A minibinder against an anti-sigma factor antagonist

The target, an anti-sigma factor antagonist from unclassified Ignavibacteriales, or possibly one domain of it: MKFSSENREGMTIENVHLARATYNCAEEFKEILNKNITKNNFNFIVNLEECKYMDSTFLGALVSISKKLKELGGSLKIANLHSEALILFEITGMMRIFEVYKNVDEAVANFTNSVEK

The starting design, a 94-residue minibinder: SLLKIVLKILRELSEEAIDLIEDSDDVDDDDIDELFRFLQILFDILIYLLRSFSSDSGSDDDDEDEVEEILGEVNSVESEFRKAMKEIKKRLRR

The site is largely helical. It includes the target's stretch from D55 to K67 and a second stretch from E84 to I97, with hydrophobic residues such as L59, V63, L88, I91 and M94 bordered by charged ones such as K30, E84 and R96. The binder's first helix lies along the target's I91 to I97, while its second runs from the target's K30 and S64, past S56, to E84.

All structures and outcomes here come from computation, and no affinity has been measured. Each variant is made from, and compared with, the working design, meaning the best one so far.

1. The combination R11I, I21Y, F43A and R51H is predicted to bind far worse. No reliable placement on the target emerges, so the new contacts are unknown. Beforehand, the binder's R11 grazes the target's I91, its I21 rests against V63 and hydrogen-bonds through the backbone to K67, its F43 meets Y53 and L88, and its R51 pairs with E84. Losing an aromatic ring and a salt bridge could be costly, but the edits cannot be separated.

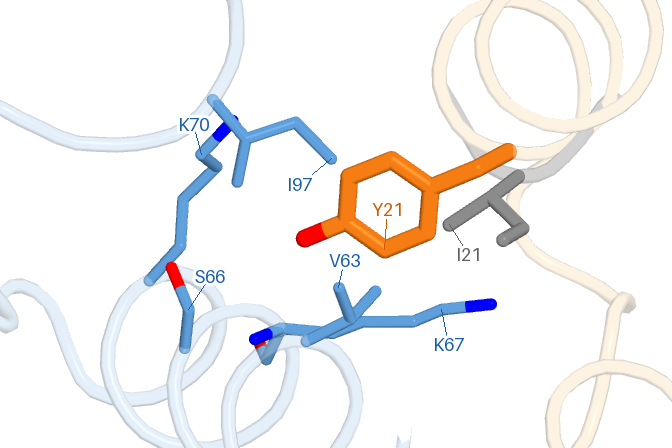
I21Y beside the target's V63, K67 and I97, with the old side chain in gray, the new one in orange and target residues in blue. Each close-up shows one of several predicted models, with close polar atoms joined by dashes; the description keeps to bonds found in a majority of the models.

2. D44F, in the second helix, is a large predicted loss. The binder's aspartate only brushes the target's Y53, whereas the phenylalanine lies against L88, I91 and T92, with the binder in a different pose. The ring finds hydrophobic partners, but apparently at the expense of a better overall arrangement.

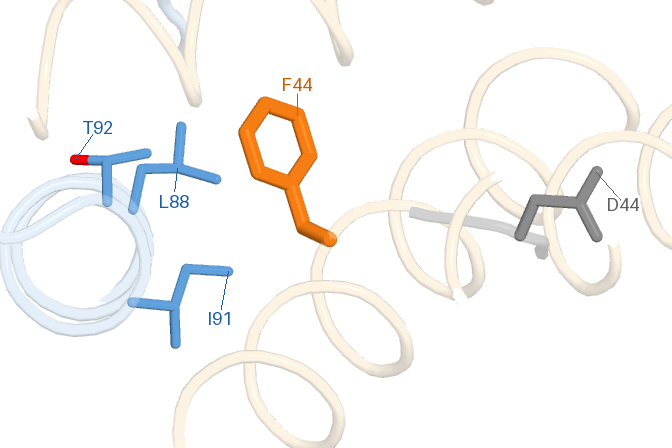
D44F with the target's L88, I91 and T92, the old binder superimposed on the new pose.

3. Q40R, also in the second helix, is expected to hurt. The binder's glutamine fits against the target's D55 and S56 and hydrogen-bonds to Y53 and to both the side chain and backbone of S56. Arginine gives all this up and touches the target's Y23 instead. It forms no salt bridge with D55, and may be too long for the space.

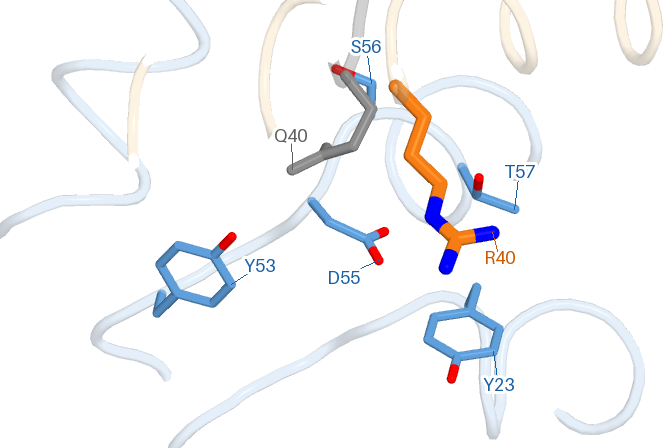
Q40R among the target's Y23, Y53, D55 and S56.

4. D29E, near the start of the second helix, is predicted to leave binding about the same. The binder's aspartate forms a salt bridge with the target's K30 and a hydrogen bond with S64. The longer glutamate keeps the salt bridge and leans against K30, but loses S64 and approaches the like-charged E27. These changes may roughly cancel.

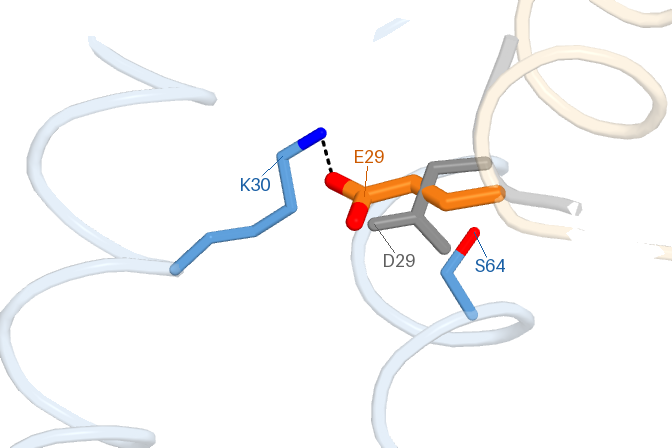
D29E with the target's K30 and S64.

5. D33A is predicted to be harmless, though no improvement. The binder's aspartate sits near the target's E27, and alanine removes that pairing of like charges without making a lasting contact. Elsewhere, the binder's S14 loses its hydrogen bond to the backbone of the target's T92, and its F43 leaves Y53. Any electrostatic relief is perhaps offset by these losses. The edit is not kept.

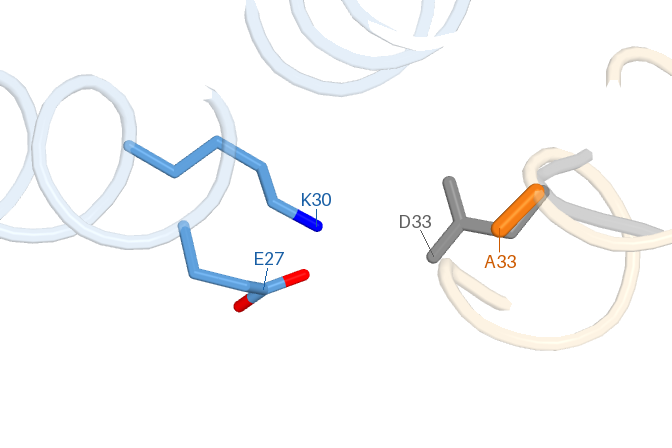
D33A near the target's E27 and K30.

6. F43W is predicted to weaken binding greatly. The binder's phenylalanine, in the second helix, lies against the target's Y53 and L88, and with tryptophan the complex has no dependable structure. Since both residues are aromatic, the likely difficulty is the size or shape of the indole, although no new contacts are available to confirm this.

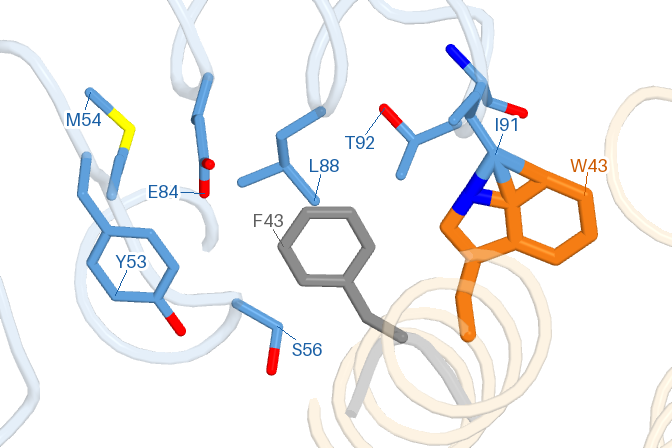
F43W with target residues including Y53, L88 and I91.

7. Together, L10M, F36L, Q40R and F43K are expected to hurt severely. The binder's position on the target again becomes uncertain. The edits disturb L10 at the target's I91, shrink the F36 ring that covers the target's S56, L59, G60 and M94, and bring positive charges to binder positions 40 and 43. Q40R is already a predicted loss alone, and the shares of the others are unknown.

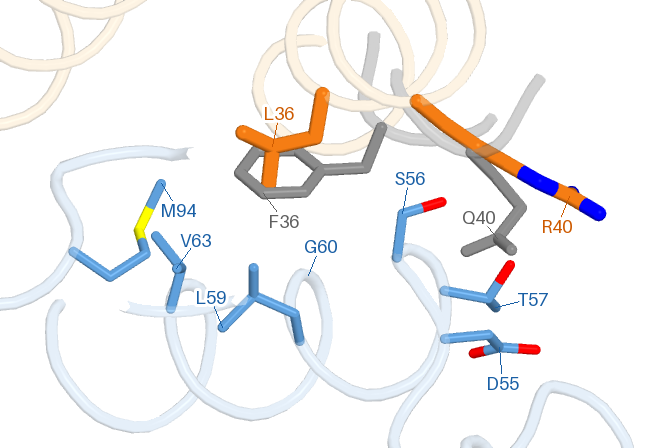
F36L and Q40R with the target's D55, S56, L59, G60 and M94.

8. With Q40N, the design is predicted to bind worse. Asparagine keeps the amide but is one carbon shorter. It still touches the target's S56 and bonds to its backbone, yet loses D55 and the hydrogen bonds to Y53 and the S56 side chain. The binder's S14 also loses its bond to the target's T92. Taken with the arginine variant, this suggests that reach matters at position 40.

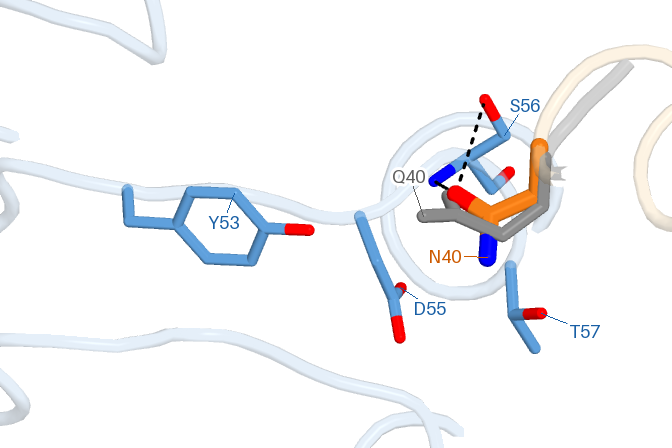
Q40N beside the target's Y53, D55 and S56.

9. L10I, in the first helix, is a predicted gain and is carried forward into the working design. Leucine and isoleucine both contact the target's I91, but the binder's F43 now reaches I91 as well. Moving the side-chain branch closer to the backbone may let the two helices close more snugly around this target residue, with no change in charge or volume.

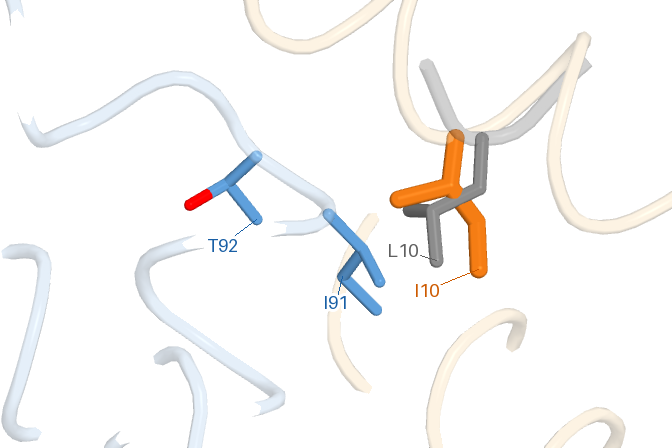
L10I next to the target's I91 and T92.

10. The set L7A, I18L, D19N and Q40L is predicted to be harmful. The binder's A7 hardly reaches the target's I91, and F43 loses that contact too. Its L18 adds the target's V63 to M94 and I97, while N19 reduces a salt bridge with R96 to a hydrogen bond. Its L40 keeps the target's D55 and a backbone bond to S56, but loses the glutamine's side-chain hydrogen bonds. Thinner coverage of I91 is one plausible cause, though no edit is isolated.

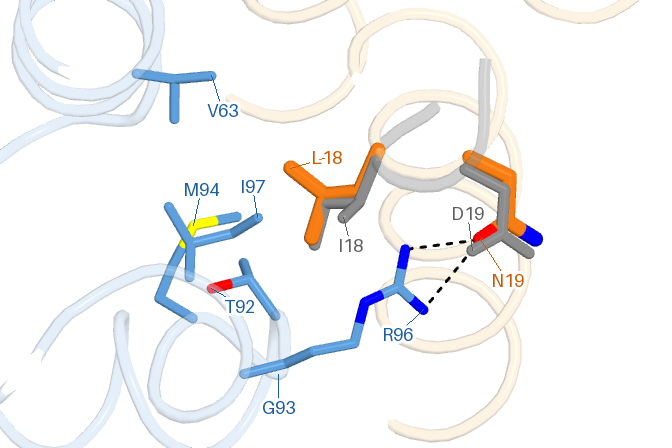
I18L and D19N with the target's V63, M94, R96 and I97.

11. D56N makes no appreciable difference to predicted binding. This binder residue lies in a loop beyond the second helix and has no persistent target contact as either aspartate or asparagine. Removing a charge away from the interface seems to matter little, and the working design stands.

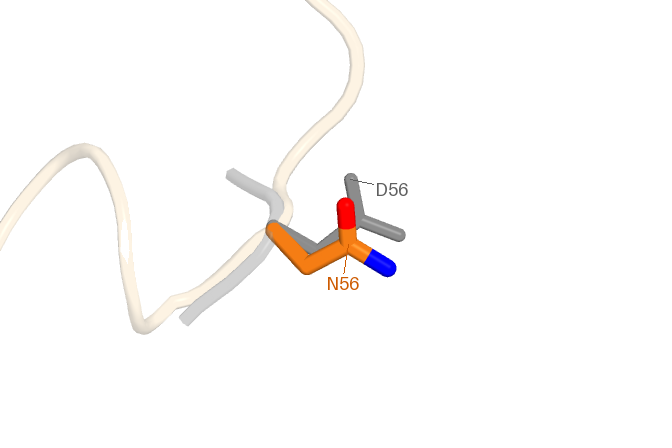
D56N in the binder, with no target residue near enough to draw.

12. S24N, in the loop between the first two helices, is predicted to be harmless but is not adopted. The binder's serine makes a backbone hydrogen bond to the target's K67, which the asparagine only skims. The binder's I21 also loses its bond to K67, while D25 gains one. The lysine seems able to change backbone partners at little cost.

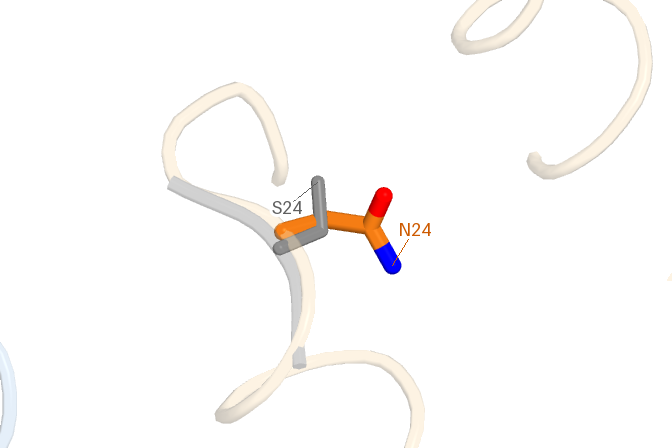
S24N in the binder, shown without target residues because none is close enough.

13. I32M is predicted to weaken binding. In the working design, this second-helix isoleucine sits against the target's G60 and S64. Methionine retains only S64, and the bond from the binder's S14 to the target's T92 disappears. Glycine leaves a shallow hollow on a helix surface, which a compact, branched side chain probably fills better than a long, flexible one.

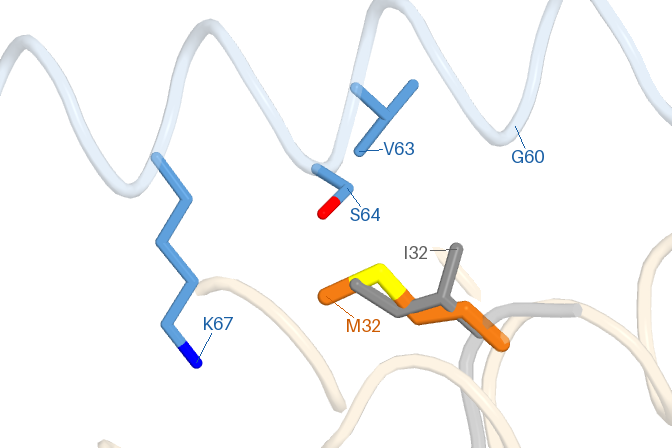
I32M against the target's G60, V63 and S64.

14. For D29Q, the outcome is a predicted loss. The binder's glutamine keeps the hydrogen bond to the target's S64 and touches K30, but cannot form the salt bridge. The binder's S14 again loses its bond to the target's T92. Because the similarly sized glutamate is tolerated, a side chain of this length may need a negative charge to pay its way beside K30.

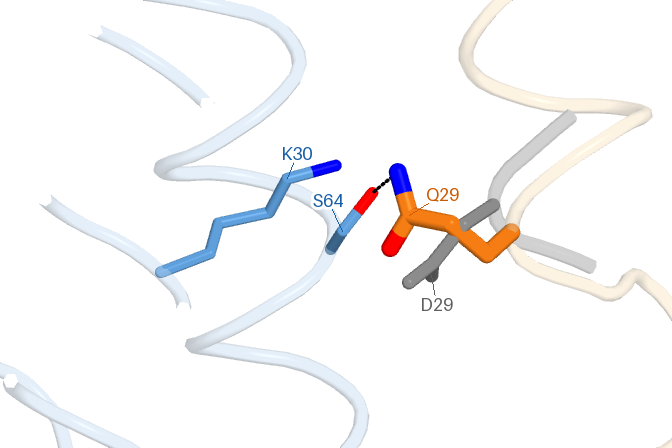
D29Q with the target's K30 and S64.

15. I18L, D29S, D33A and I47L are together predicted to strengthen binding, and all enter the working design. The binder's L18 keeps the target's I97 and exchanges M94 for G93 and R96, while its E22 gains a salt bridge with R96. The small S29 hydrogen-bonds to the target's K30, replacing the aspartate's links to K30 and S64. A33 gives up both a repulsion from the target's E27 and a salt bridge with K30, and makes a backbone hydrogen bond to S56. L47 reaches the target's E84, where isoleucine had no regular contact. No single edit can be credited, but evidently neither a charge at binder position 29 nor the S14 bond to the target's T92, lost here too, is essential.

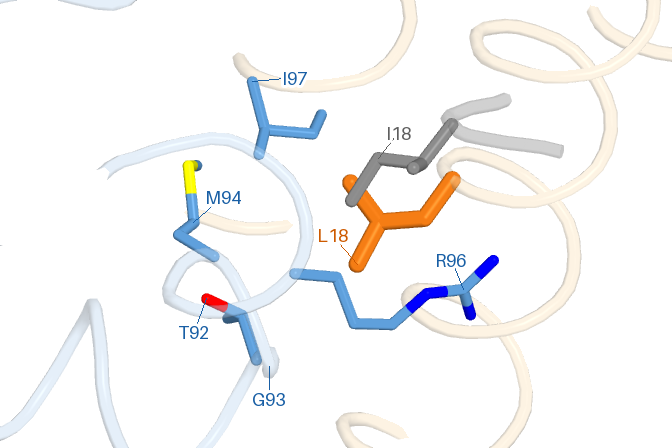
I18L among the target's G93, M94, R96 and I97.

16. A variant with D19H, S24E, D25N and F43D is predicted to bind much worse. The binder's D19 and E22 salt bridges to the target's R96 both vanish. Its E24 keeps the backbone bond to K67, and N25 removes a like charge near E71. Its D43 abandons the target's I87, L88 and I91 to hydrogen-bond with S56, against which the binder's Q40 no longer rests. Uncovering that hydrophobic patch and releasing R96 are both plausible causes.

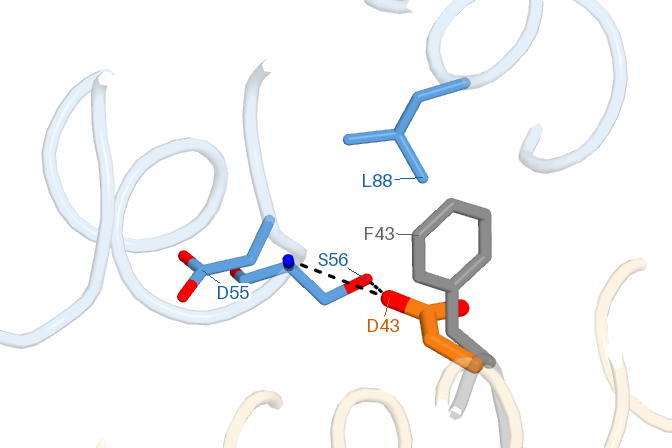
F43D with the target's D55, S56 and L88, the old binder overlaid on the new pose.

17. Q40L on its own is expected to help, and it joins the working design. By this stage the binder's glutamine hydrogen-bonds to the backbone of the target's M54 and S56. Leucine forfeits those bonds, stays against D55 and S56, and adds L59 and L88. Burying these two target leucines apparently outweighs the polar contacts. In variant 10 the same edit, with different companions and a different parent, reaches neither leucine, so a group's outcome need not hold for each member.

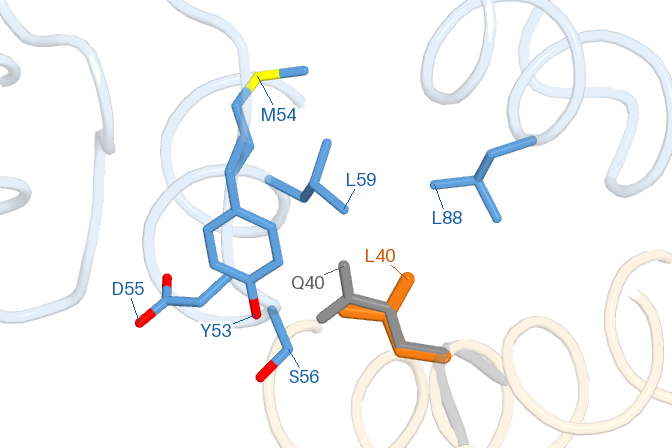
Q40L with the target's D55, S56, L59 and L88.

18. R37H leaves predicted binding essentially unchanged and is not retained. Arginine and histidine at this second-helix position both make only glancing contact with the target's S56. The binder residue appears peripheral enough that a shorter, mostly neutral side chain serves equally well.

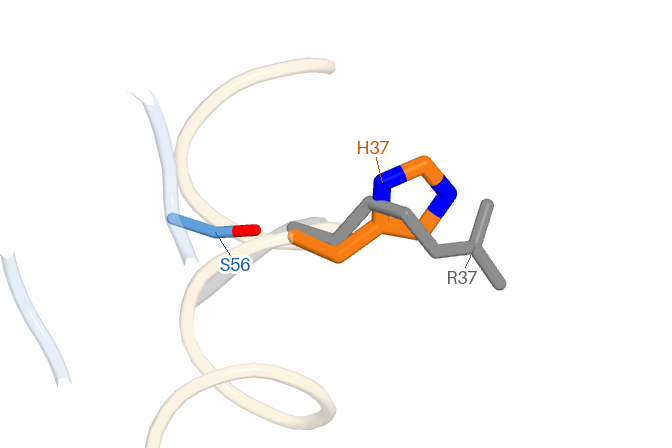
R37H near the target's S56.

19. Combining D19M, S24Q, S29V and L40T gives a large predicted loss. The binder's M19 loses the target's R96, although E15 picks up a salt bridge there. Its Q24 gives up the backbone bond to K67, and V29 trades a hydrogen bond with K30 for contact with S64. Its T40 hydrogen-bonds to the target's S56 but leaves L59 and L88. Smaller shifts occur elsewhere, including a new bond from the binder's D44 to the target's Y53. The lost hydrophobic contact at position 40 is a reasonable suspect, though it is not tested alone.

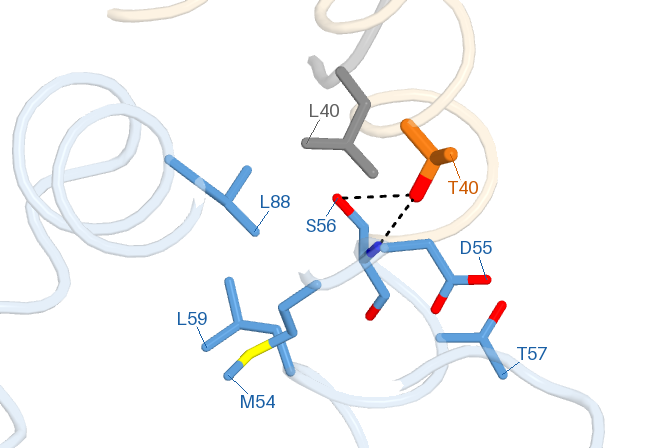
L40T with the target's D55, S56, L59 and L88.

The best design overall is variant 17, which carries L10I, I18L, D29S, D33A, Q40L and I47L. Its interface is modelled with confidence, and it is predicted to bind far better than the starting design.

Its sequence: SLLKIVLKIIRELSEEALDLIEDSDDVDSDDIAELFRFLLILFDILLYLLRSFSSDSGSDDDDEDEVEEILGEVNSVESEFRKAMKEIKKRLRR

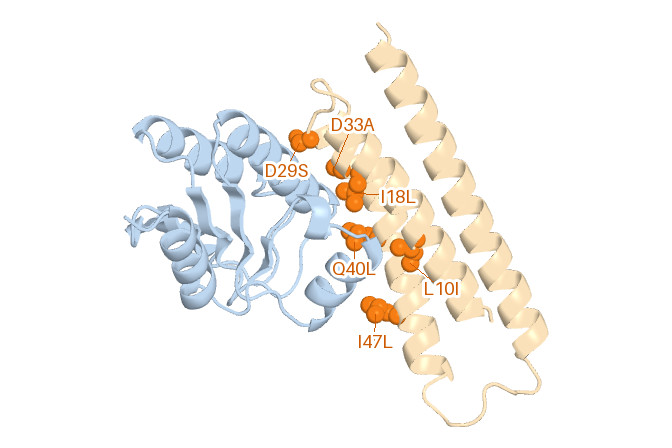
The whole final complex, with the target in pale blue, the binder in pale orange and the side chains that differ from the start as orange spheres.

For this target, the predictions favor a closely fitted hydrophobic face on the binder's second helix. Isoleucine at 32 covers the target's G60 and V63, phenylalanine at 36 covers L59, V63 and M94, leucine at 40 reaches L59 and L88, and phenylalanine at 43 meets I87 and L88. Single edits support the choices at 32, 40 and 43, whereas the case for F36 rests mainly on its contacts. On the first helix, the binder's L7 and I10 gather around the target's I91, with isoleucine preferred to leucine at 10. Leucines at 18 and 47 and small residues at 29 and 33 are favored as a group.

At the rim, the preferred design offers the acidic D19 and E22 to the target's R96, backbone hydrogen bonds to K67 and a serine to K30. Binder positions 24, 37 and 56 tolerate the single edits tried. The predictions argue against tryptophan at 43, phenylalanine at 44, methionine at 32, glutamine at 29, and arginine or asparagine at 40. Every variant that replaces F43 or D19 is a predicted loss, although D19 is only ever changed alongside other residues.